# Fitting a minibinder to a Halolamina dUTPase

How can a small protein cover exposed hydrocarbon while also satisfying the polar groups scattered around it? That was the problem posed by this site on deoxyuridine 5'-triphosphate nucleotidohydrolase from Halolamina, where greasy strands lay beside charged side chains and backbone able to form hydrogen bonds. All structures and binding effects here were computed, and none was measured.

The target sequence: MFRSGASLAAGIDGVADDAVQPNGVDLTVAAVFEQTSPGYVGRDGKSVGDRTEVDPHGGDPPIYRLEPGDYVVRYGERLAVPEDSVGFVLPRSTLLRNTCSLDTAVWDAGYEGRGEGLLQVGRAIEIEQGARIGQFVVADADHEGTYDGTYQGEN

The starting binder, 88 residues long: GGDDDDDVIEFEIDPAAFAAYKKNPRAFARAAQEVLRQYQELMREEDLSGAVRLSLYYDEKTNTLVMIVTDLKTGEEYTLEAPVEAAR

Modelled complex:
């Protein structure tokens, strides 16, 4: 049984209508951060290094000019994973083909909040603030994917 | 228009793959991360269009998560696999 984009969108807040796709919801870049001091992992203690928001270059829209390195992207959309569901972030193909990687960790049921992802930049790239870089999809036990919204199917 | 291909990522999950998640979420998550890592590598190395379908299946015989990547422009398919194994 397959899930439809309409079923997926019901669990996602902050999505513009034009961001709803048949199989999920677009994720956009709201902010970019980089770690500016080292973290520490010890046997008895730990700390996460400081992070600083990357300032985009001016313009309309503003543009992130990212040198190779690791960044955290905050998505513009609040993500919610319903009960009995699991979420996935799928990187946009254009991002991947420009030698970037986006962490696609599995998102457990009950998560709600502004999502963040690890963006690894292999070669320098420009990304507009608000640009689509991925897609959020949710799978659940609900079989709405077989409820045929196609009027040609007539089942 | 001409950029519609880059805006399309279709995703589907077979009920058996979802059942595998429910049975062992951590083993599933590791396998899913691995096939998605392979997907990212595939997109860098192969001359696929920007429009793809990702179809997630579970092969019970081999205890394997399978992702089929379909190029929506050409119809070419690529198969990615990762075992669904507990941490040991």
């Amino acid at each position: 049984m397959f899930r439809s984009g309409a079923s997926l969108a019901a669990g996602i807040d902050g999505v513009a209508d034009d961001a709803v796709q048949p199989n999920g919801v677009d994720l956009t870049v709201a902010a970019v951060f980089e770690q500016t001091s080292p973290g520490y992992v010890g046997r008895d203690g730990k700390s996460v290094g400081d992070r600083t928001e990357v300032d985009p270059h001016g313009g309309d829209p503003p543009i992130y000019r990212l040198e190779p390195g690791d960044y955290v992207v905050r998505y513009g959309e609040r993500l919610a994973v319903p009960e009995d569901s699991v979420g996935f972030v799928l990187p946009r193909s254009t991002l991947l083909r420009n030698t970037c990687s986006l962490d696609t960790a599995v998102w457990d049921a009950g998560y709600e909040g502004r999502g963040e992802g690890l963006l690894q930049v292999g070669r320098a790239i420009e990304i507009e603030q608000g640009a689509r870089i991925g897609q959020f999809v949710v799978a659940d036990a609900d079989h709405e994917g077989t409820y045929d919204g196609t009027y040609q199917g007539e089942n | 228009g001409g950029d519609d291909d880059d805006d399309v990522i279709e995703f589907e999950i077979d009920p058996a793959a979802f059942a595998a998640y429910k049975k062992n979420p951590r083993a599933f998550a590791r396998a899913a991360q691995e096939v998605l890592r392979q997907y990212q590598e595939l997109m860098r190395e192969e001359d696929l269009s920007g429009a793809v379908r990702l179809s997630l299946y579970y092969d019970e015989k081999t205890n394997t998560l399978v992702m089929i990547v379909t190029d929506l422009k050409t119809g070419e398919e690529y198969t990615l696999e990762a075992p669904v194994e507990a941490a040991r």

A script chose substitutions in the binder, and each candidate was compared with the baseline, the best design up to that point.

## Histidine in place of Glu10

Glu10, on the binder's first strand, only grazed target Asn23. The substitution was predicted to be tolerated, and the baseline stayed. Histidine merely brushed target Pro22 and Asn23, suggesting that neither side chain contributed much.

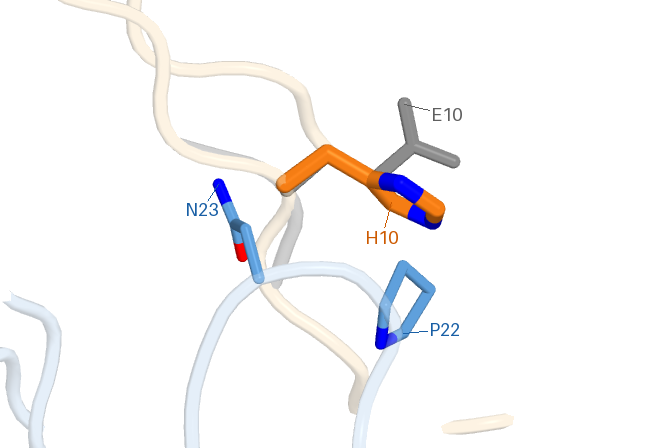
Histidine in place of Glu10 near target Pro22 and Asn23, with the old side chain gray, the new one orange and target residues blue. Here and below, any dashes link polar atoms that lie close in one sampled model; some don't hold up in repeat predictions, and the text doesn't count them.

## Tyrosine in place of Ile9, glutamine in place of Glu46

Ile9, on the first strand, packed against target Leu90 and made a backbone hydrogen bond to target Gln135. Glu46, on the second helix, made one to target Arg97. This candidate outperformed in silico and became the baseline.

Tyrosine lay against both Leu90 and Gln135 and hydrogen-bonded to the backbone of target Pro91, while Gln46 had no steady contact. A ring with a polar tip plausibly suited this mixed surface, although neither substitution was tested alone.

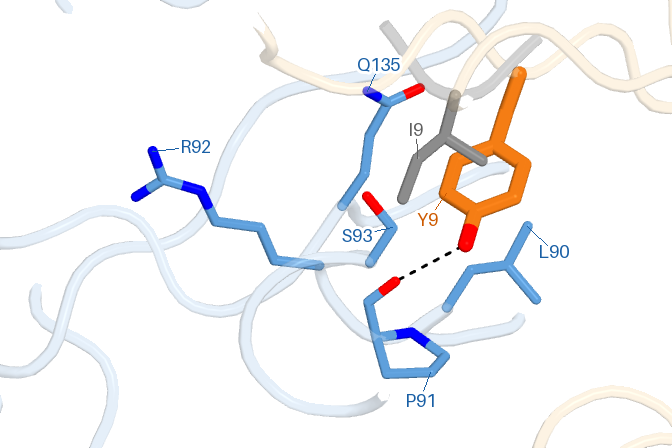
Tyrosine in place of Ile9 among target Leu90, Pro91, Arg92, Ser93 and Gln135.

## Proline in place of Leu48, alanine in place of Thr62, tryptophan in place of Tyr78

Of these residues, only Leu48, in a loop, engaged the target, through a backbone hydrogen bond to Arg97. The trio underperformed in silico and was dropped. Proline barely reached Arg97, and the other two made no steady contact. The lost bond may have mattered, but so might changes within the binder's fold.

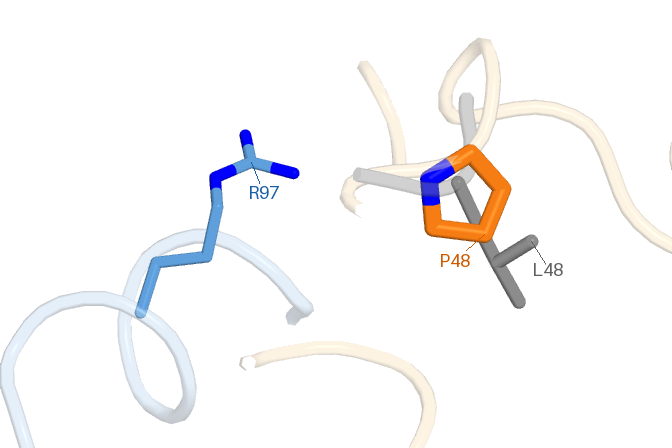
Proline in place of Leu48 beside target Arg97.

## Glutamate in place of Tyr9, isoleucine in place of Phe18

Tyr9 bridged target Leu90, Pro91 and Gln135, while Phe18, on the first helix, covered target Asp84, Ser85, Val86 and Ala141. Together the substitutions were predicted to be damaging. The pose shifted, glutamate found no steady partner, and isoleucine only skimmed target Asp140 and Ala141. Giving up two broad rings probably cost too much packing.

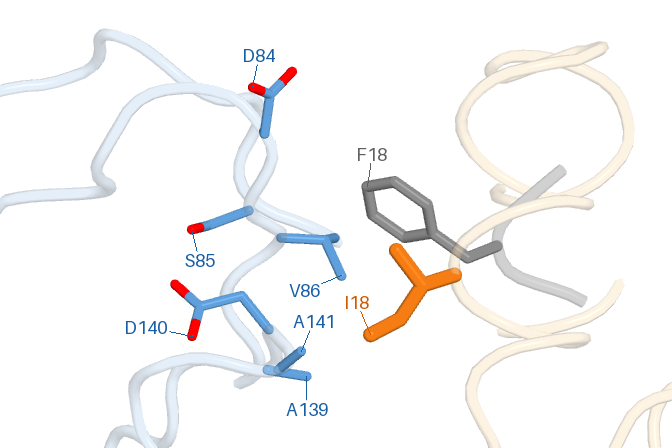
Isoleucine in place of Phe18 near target Asp84, Ser85, Val86 and Ala141.

## Arginine in place of Phe11

Phe11, on the first strand, rested on target Phe88, Val137 and Ala139. This single substitution was predicted to be severely damaging. No reliable arrangement of the complex emerged, so new contacts could not be assigned. The likely difficulty was forcing a charge onto a hydrophobic patch with nothing to replace its surrounding water.

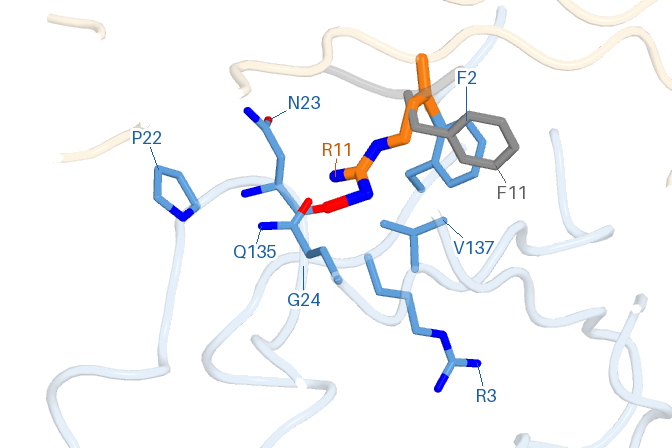
Arginine in place of Phe11, drawn with target Phe2, Asn23, Gln135 and Val137.

## Isoleucine in place of Tyr21, leucine in place of Ala29, alanine in place of Ser49

Tyr21, on the first helix, packed on target Val86 and Val106 and hydrogen-bonded to target Asp108. Ala29, on the second, also met Val106, and loop residue Ser49 grazed target Arg97. The candidate underperformed in silico.

In a shifted pose, isoleucine touched target Val86 and Trp107, leucine stayed on Val106, and Ala49 had no steady contact. Losing the tyrosine's hydrogen bond was one possible cause, and added bulk at position 29 another.

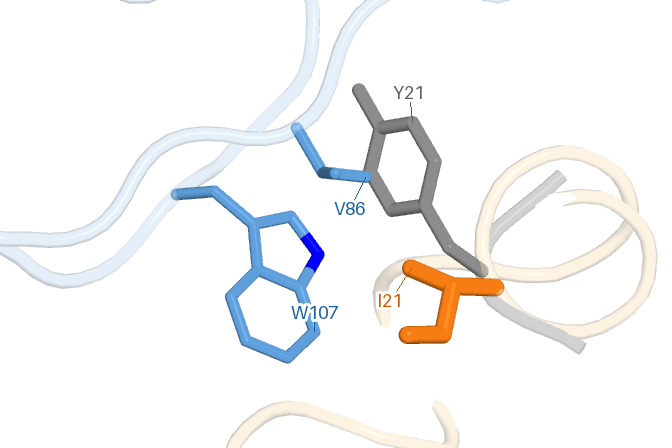
Isoleucine in place of Tyr21 near target Val86 and Trp107, with the old binder laid onto the new pose.

## Aspartate in place of Tyr9, glutamine in place of Glu12, asparagine in place of Gln40

Tyr9 lay on target Leu90 and Gln135, while Glu12, on the same strand, had no steady partner. Gln40, on the second helix, packed against target Pro91, Leu96 and Ser101 and hydrogen-bonded to the backbone of target Leu102. The combination underperformed badly in silico.

The binder shifted, with aspartate bonding to target Ser93, Gln12 brushing target Phe2, and asparagine keeping only Ser101. Shortening two well-connected side chains probably outweighed the new polar contacts.

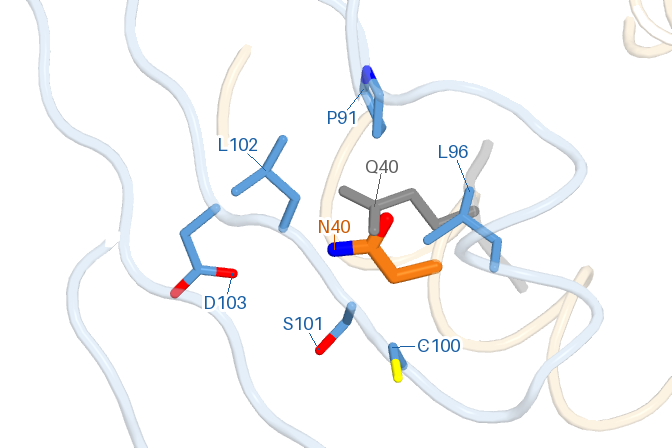
Asparagine in place of Gln40 near target Pro91, Leu96, Ser101 and Leu102.

## Valine in place of Arg44, aspartate in place of Ser49

Arg44, on the second helix, leaned on target Leu96 and hydrogen-bonded to the backbone of target Cys100. Ser49 scarcely met target Arg97. The prediction for this pair was damaging. Valine kept Leu96 but had no polar group to offer Cys100, a loss that a new backbone bond from Asp49 to target Ser93 apparently did not repay.

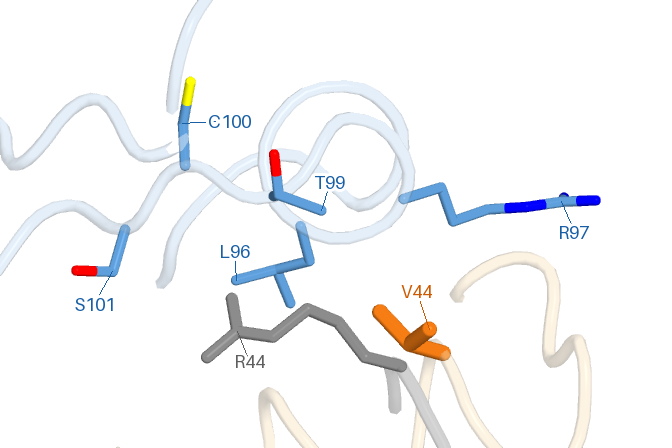
Valine in place of Arg44 near target Leu96 and Cys100.

## Glutamate in place of Asp7, glutamine in place of Glu10, asparagine in place of Gln40

Loop residue Asp7 packed against target Arg92 and hydrogen-bonded to target Ser93. Glu10 grazed target Asn23, and Gln40 reached the target backbone at Leu102. This candidate underperformed in silico.

Glu7 sat near the like charge of target Asp26, Gln10 packed on target Phe2, and asparagine again missed Leu102. Repulsion and lost hydrogen bonds were both plausible causes.

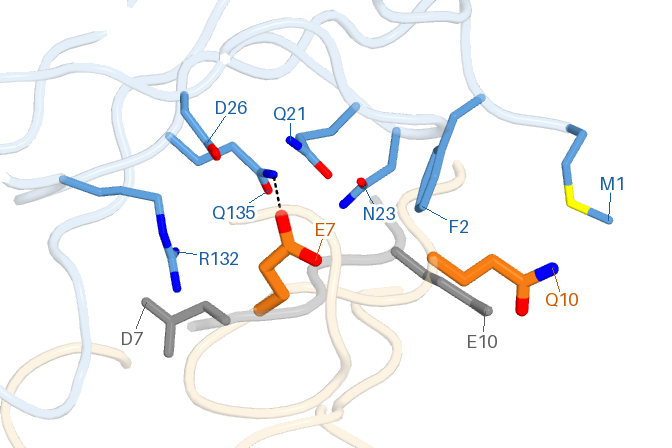
Glutamate in place of Asp7 and glutamine in place of Glu10, near target Phe2, Asn23, Asp26 and Arg132.

## Methionine in place of Arg44, glutamine in place of Asp47

Arg44 bonded to the target backbone at Cys100, and Asp47, in the following loop, formed a salt bridge with target Arg97. Replacing both was predicted to be damaging. Methionine just brushed target Leu96 and Thr99, and glutamine hardly touched Arg97. Like valine, methionine could not reproduce arginine's hydrogen bond, though the missing salt bridge may have contributed too.

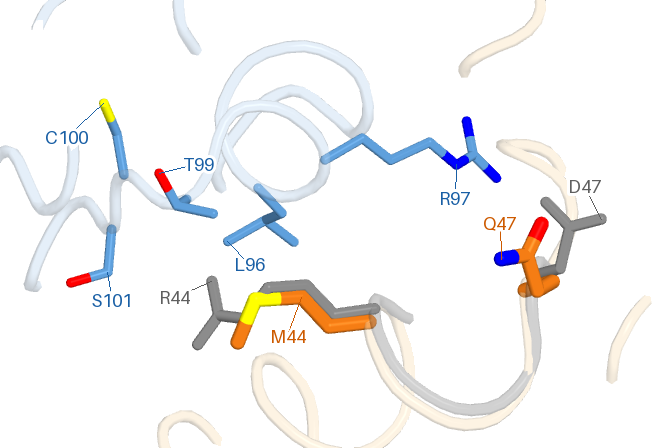
Methionine in place of Arg44 and glutamine in place of Asp47, near target Leu96, Arg97, Thr99 and Cys100.

## Methionine in place of Ile13

Ile13, on the first strand, packed only on target Ala139. The substitution was predicted to be advantageous and entered the baseline. Methionine kept that contact and added target Val86 and Phe88. Its longer, flexible chain probably covered hydrophobic surface beyond the reach of branched isoleucine.

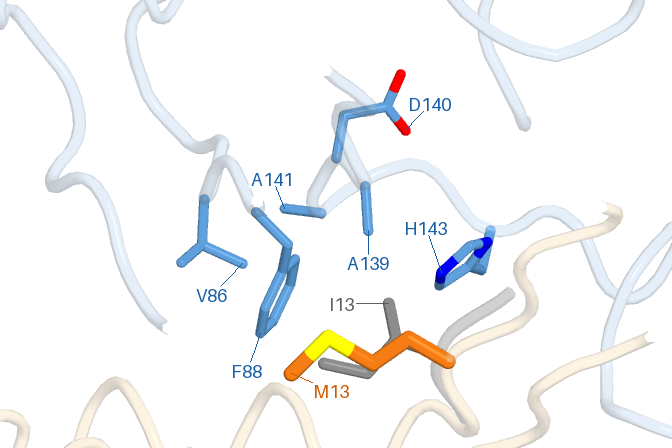
Methionine in place of Ile13 against target Val86, Phe88 and Ala139.

## Aspartate in place of Glu10, arginine in place of Leu48

Glu10 lay at the fringe of target Asn23, and Leu48 held its backbone bond to target Arg97. In silico, the pair underperformed. Aspartate remained marginal, while arginine lost the bond, and binder Met43 came off target Ser93 and Leu96. As with proline at position 48, a disturbed loop was a possible explanation.

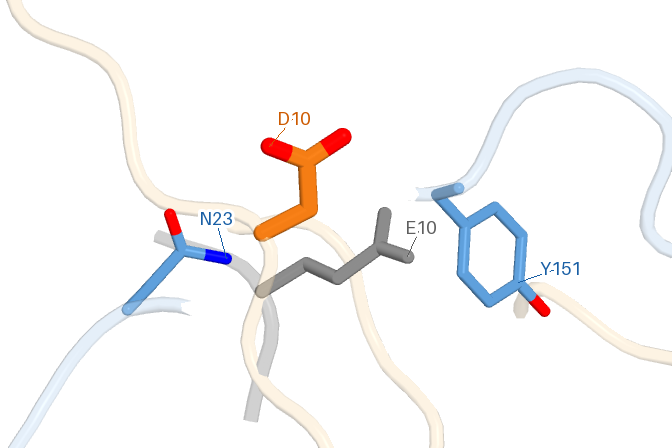
Aspartate in place of Glu10 near target Asn23 and Tyr151.

## Alanine in place of Phe11, lysine in place of Glu12, histidine in place of Gln40

Phe11 covered its hydrophobic patch, Glu12 had no steady contact, and Gln40 bonded to target Leu102. These substitutions were predicted to be heavily damaging.

The pose moved. Alanine retained only target Val137, lysine met target Phe2, and histidine packed on target Pro91 and Leu96 without the hydrogen bond. Alongside the arginine result, this suggested that position 11 needed bulk as well as nonpolar character, though the blame could not be divided.

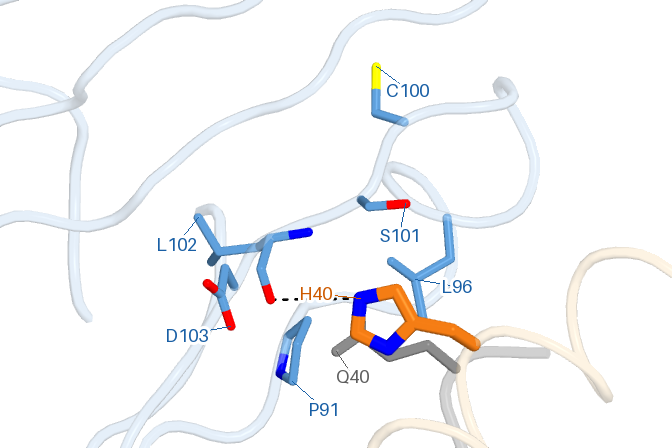
Histidine in place of Gln40 near target Pro91, Leu96 and Leu102.

## Serine in place of Glu12

Glu12 had no lasting hold on the target. Serine was tolerated in the prediction but was not carried forward. It barely met target Phe2, consistent with a peripheral position.

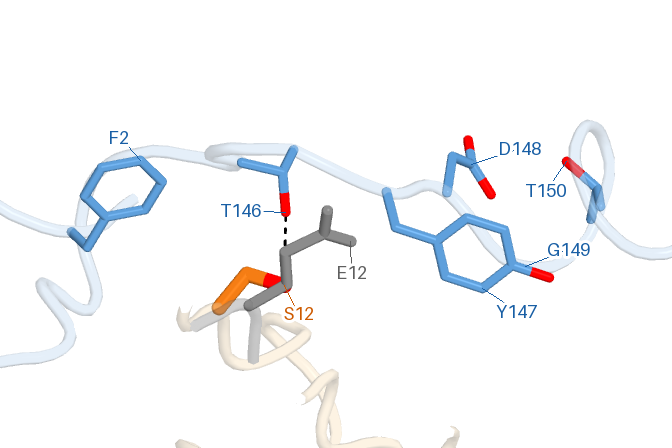
Serine in place of Glu12, drawn with target Phe2 and Thr146 through Thr150.

## Aspartate in place of Glu10, isoleucine in place of Met13

Glu10 grazed target Asn23, whereas Met13 spanned target Val86, Phe88 and Ala139. The candidate underperformed by a wide margin in silico. Aspartate still only grazed Asn23, and isoleucine retreated to Ala139. That retreat fitted methionine's earlier predicted benefit, although aspartate may have added to the loss.

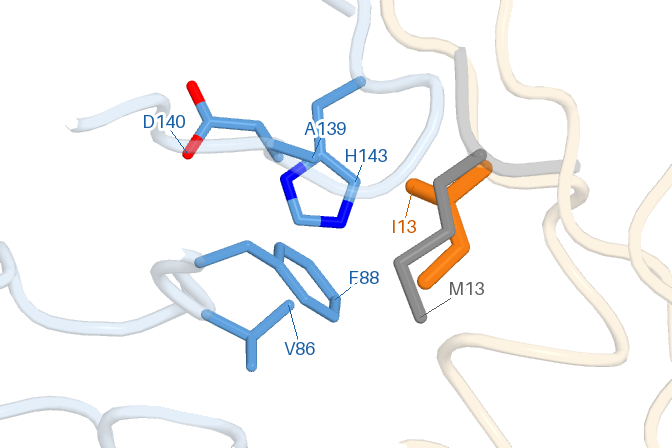
Isoleucine in place of Met13 near target Val86, Phe88 and Ala139.

## Phenylalanine in place of Tyr58

Tyr58, on the second strand, made no steady target contact. Removing its hydroxyl was predicted to be tolerated, leaving the baseline unchanged. Phenylalanine also stayed clear of the target, which probably explained the indifference.

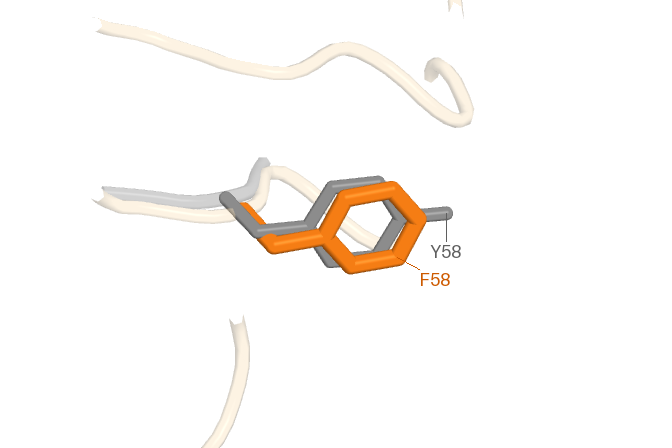
Phenylalanine in place of Tyr58, with no target residue close enough to draw.

## Glutamine in place of Glu10, asparagine in place of Gly50, glutamate in place of Tyr57

Glu10 brushed target Asn23, loop residue Gly50 brushed target Ser93 and Arg97, and Tyr57, on the second strand, had no steady contact. This candidate outperformed in silico and became the baseline.

Glutamine packed on target Phe2, while contacts at the other two positions were unchanged. Binder Asp6 regained a salt bridge with target Arg132, albeit near target Asp26's like charge. The new packing may have helped, but Gln10 had also appeared in a losing combination and was never tested alone.

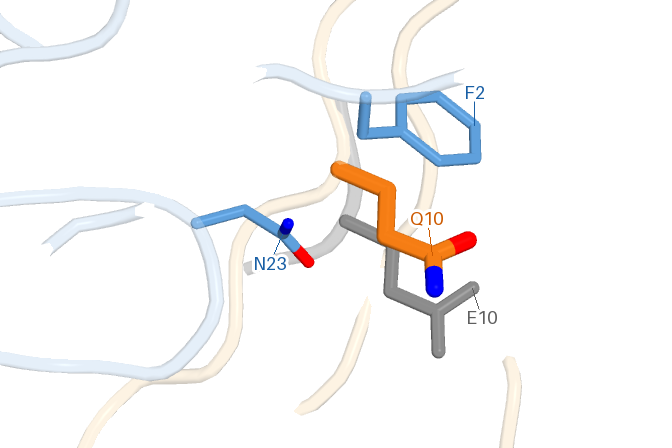
Glutamine in place of Glu10 near target Phe2 and Asn23.

## What the predictions favored

The overall best design carried Tyr9, Gln10, Met13, Gln46, Asn50 and Glu57. It far outperformed the start in silico, with a confidently predicted interface.

Its sequence: GGDDDDDVYQFEMDPAAFAAYKKNPRAFARAAQEVLRQYQELMREQDLSNAVRLSLEYDEKTNTLVMIVTDLKTGEEYTLEAPVEAAR

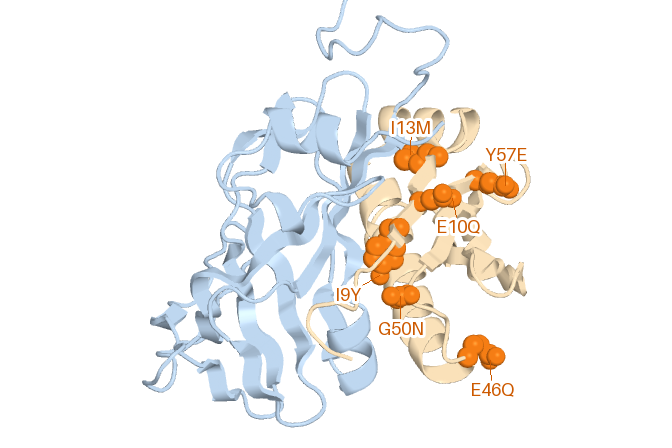
The final complex, with the target pale blue, the binder pale orange and side chains differing from the start as orange spheres.

The predictions favored generous nonpolar side chains over the target's strands. The firmest evidence, from single substitutions, supported binder Phe11 on target Phe88, Val137 and Ala139, and binder Met13 reaching target Val86. Combined substitutions also pointed to aromatic rings at binder positions 9, 18 and 21, with tyrosines at 9 and 21 adding hydrogen bonds.

Around that core, and again on combined evidence, they favored polar groups of suitable reach: binder Gln40 and Arg44 for the target backbone at Leu102 and Cys100, binder Asp7 for target Ser93, and binder Asp47 and the Leu48 backbone for target Arg97. Binder positions 10, 12 and 58 allowed some variation. The changes to avoid, by these predictions, were charge or lost bulk at position 11, acids at position 9, and replacements that gave up hydrogen bonds to the target's backbone at positions 40 and 44.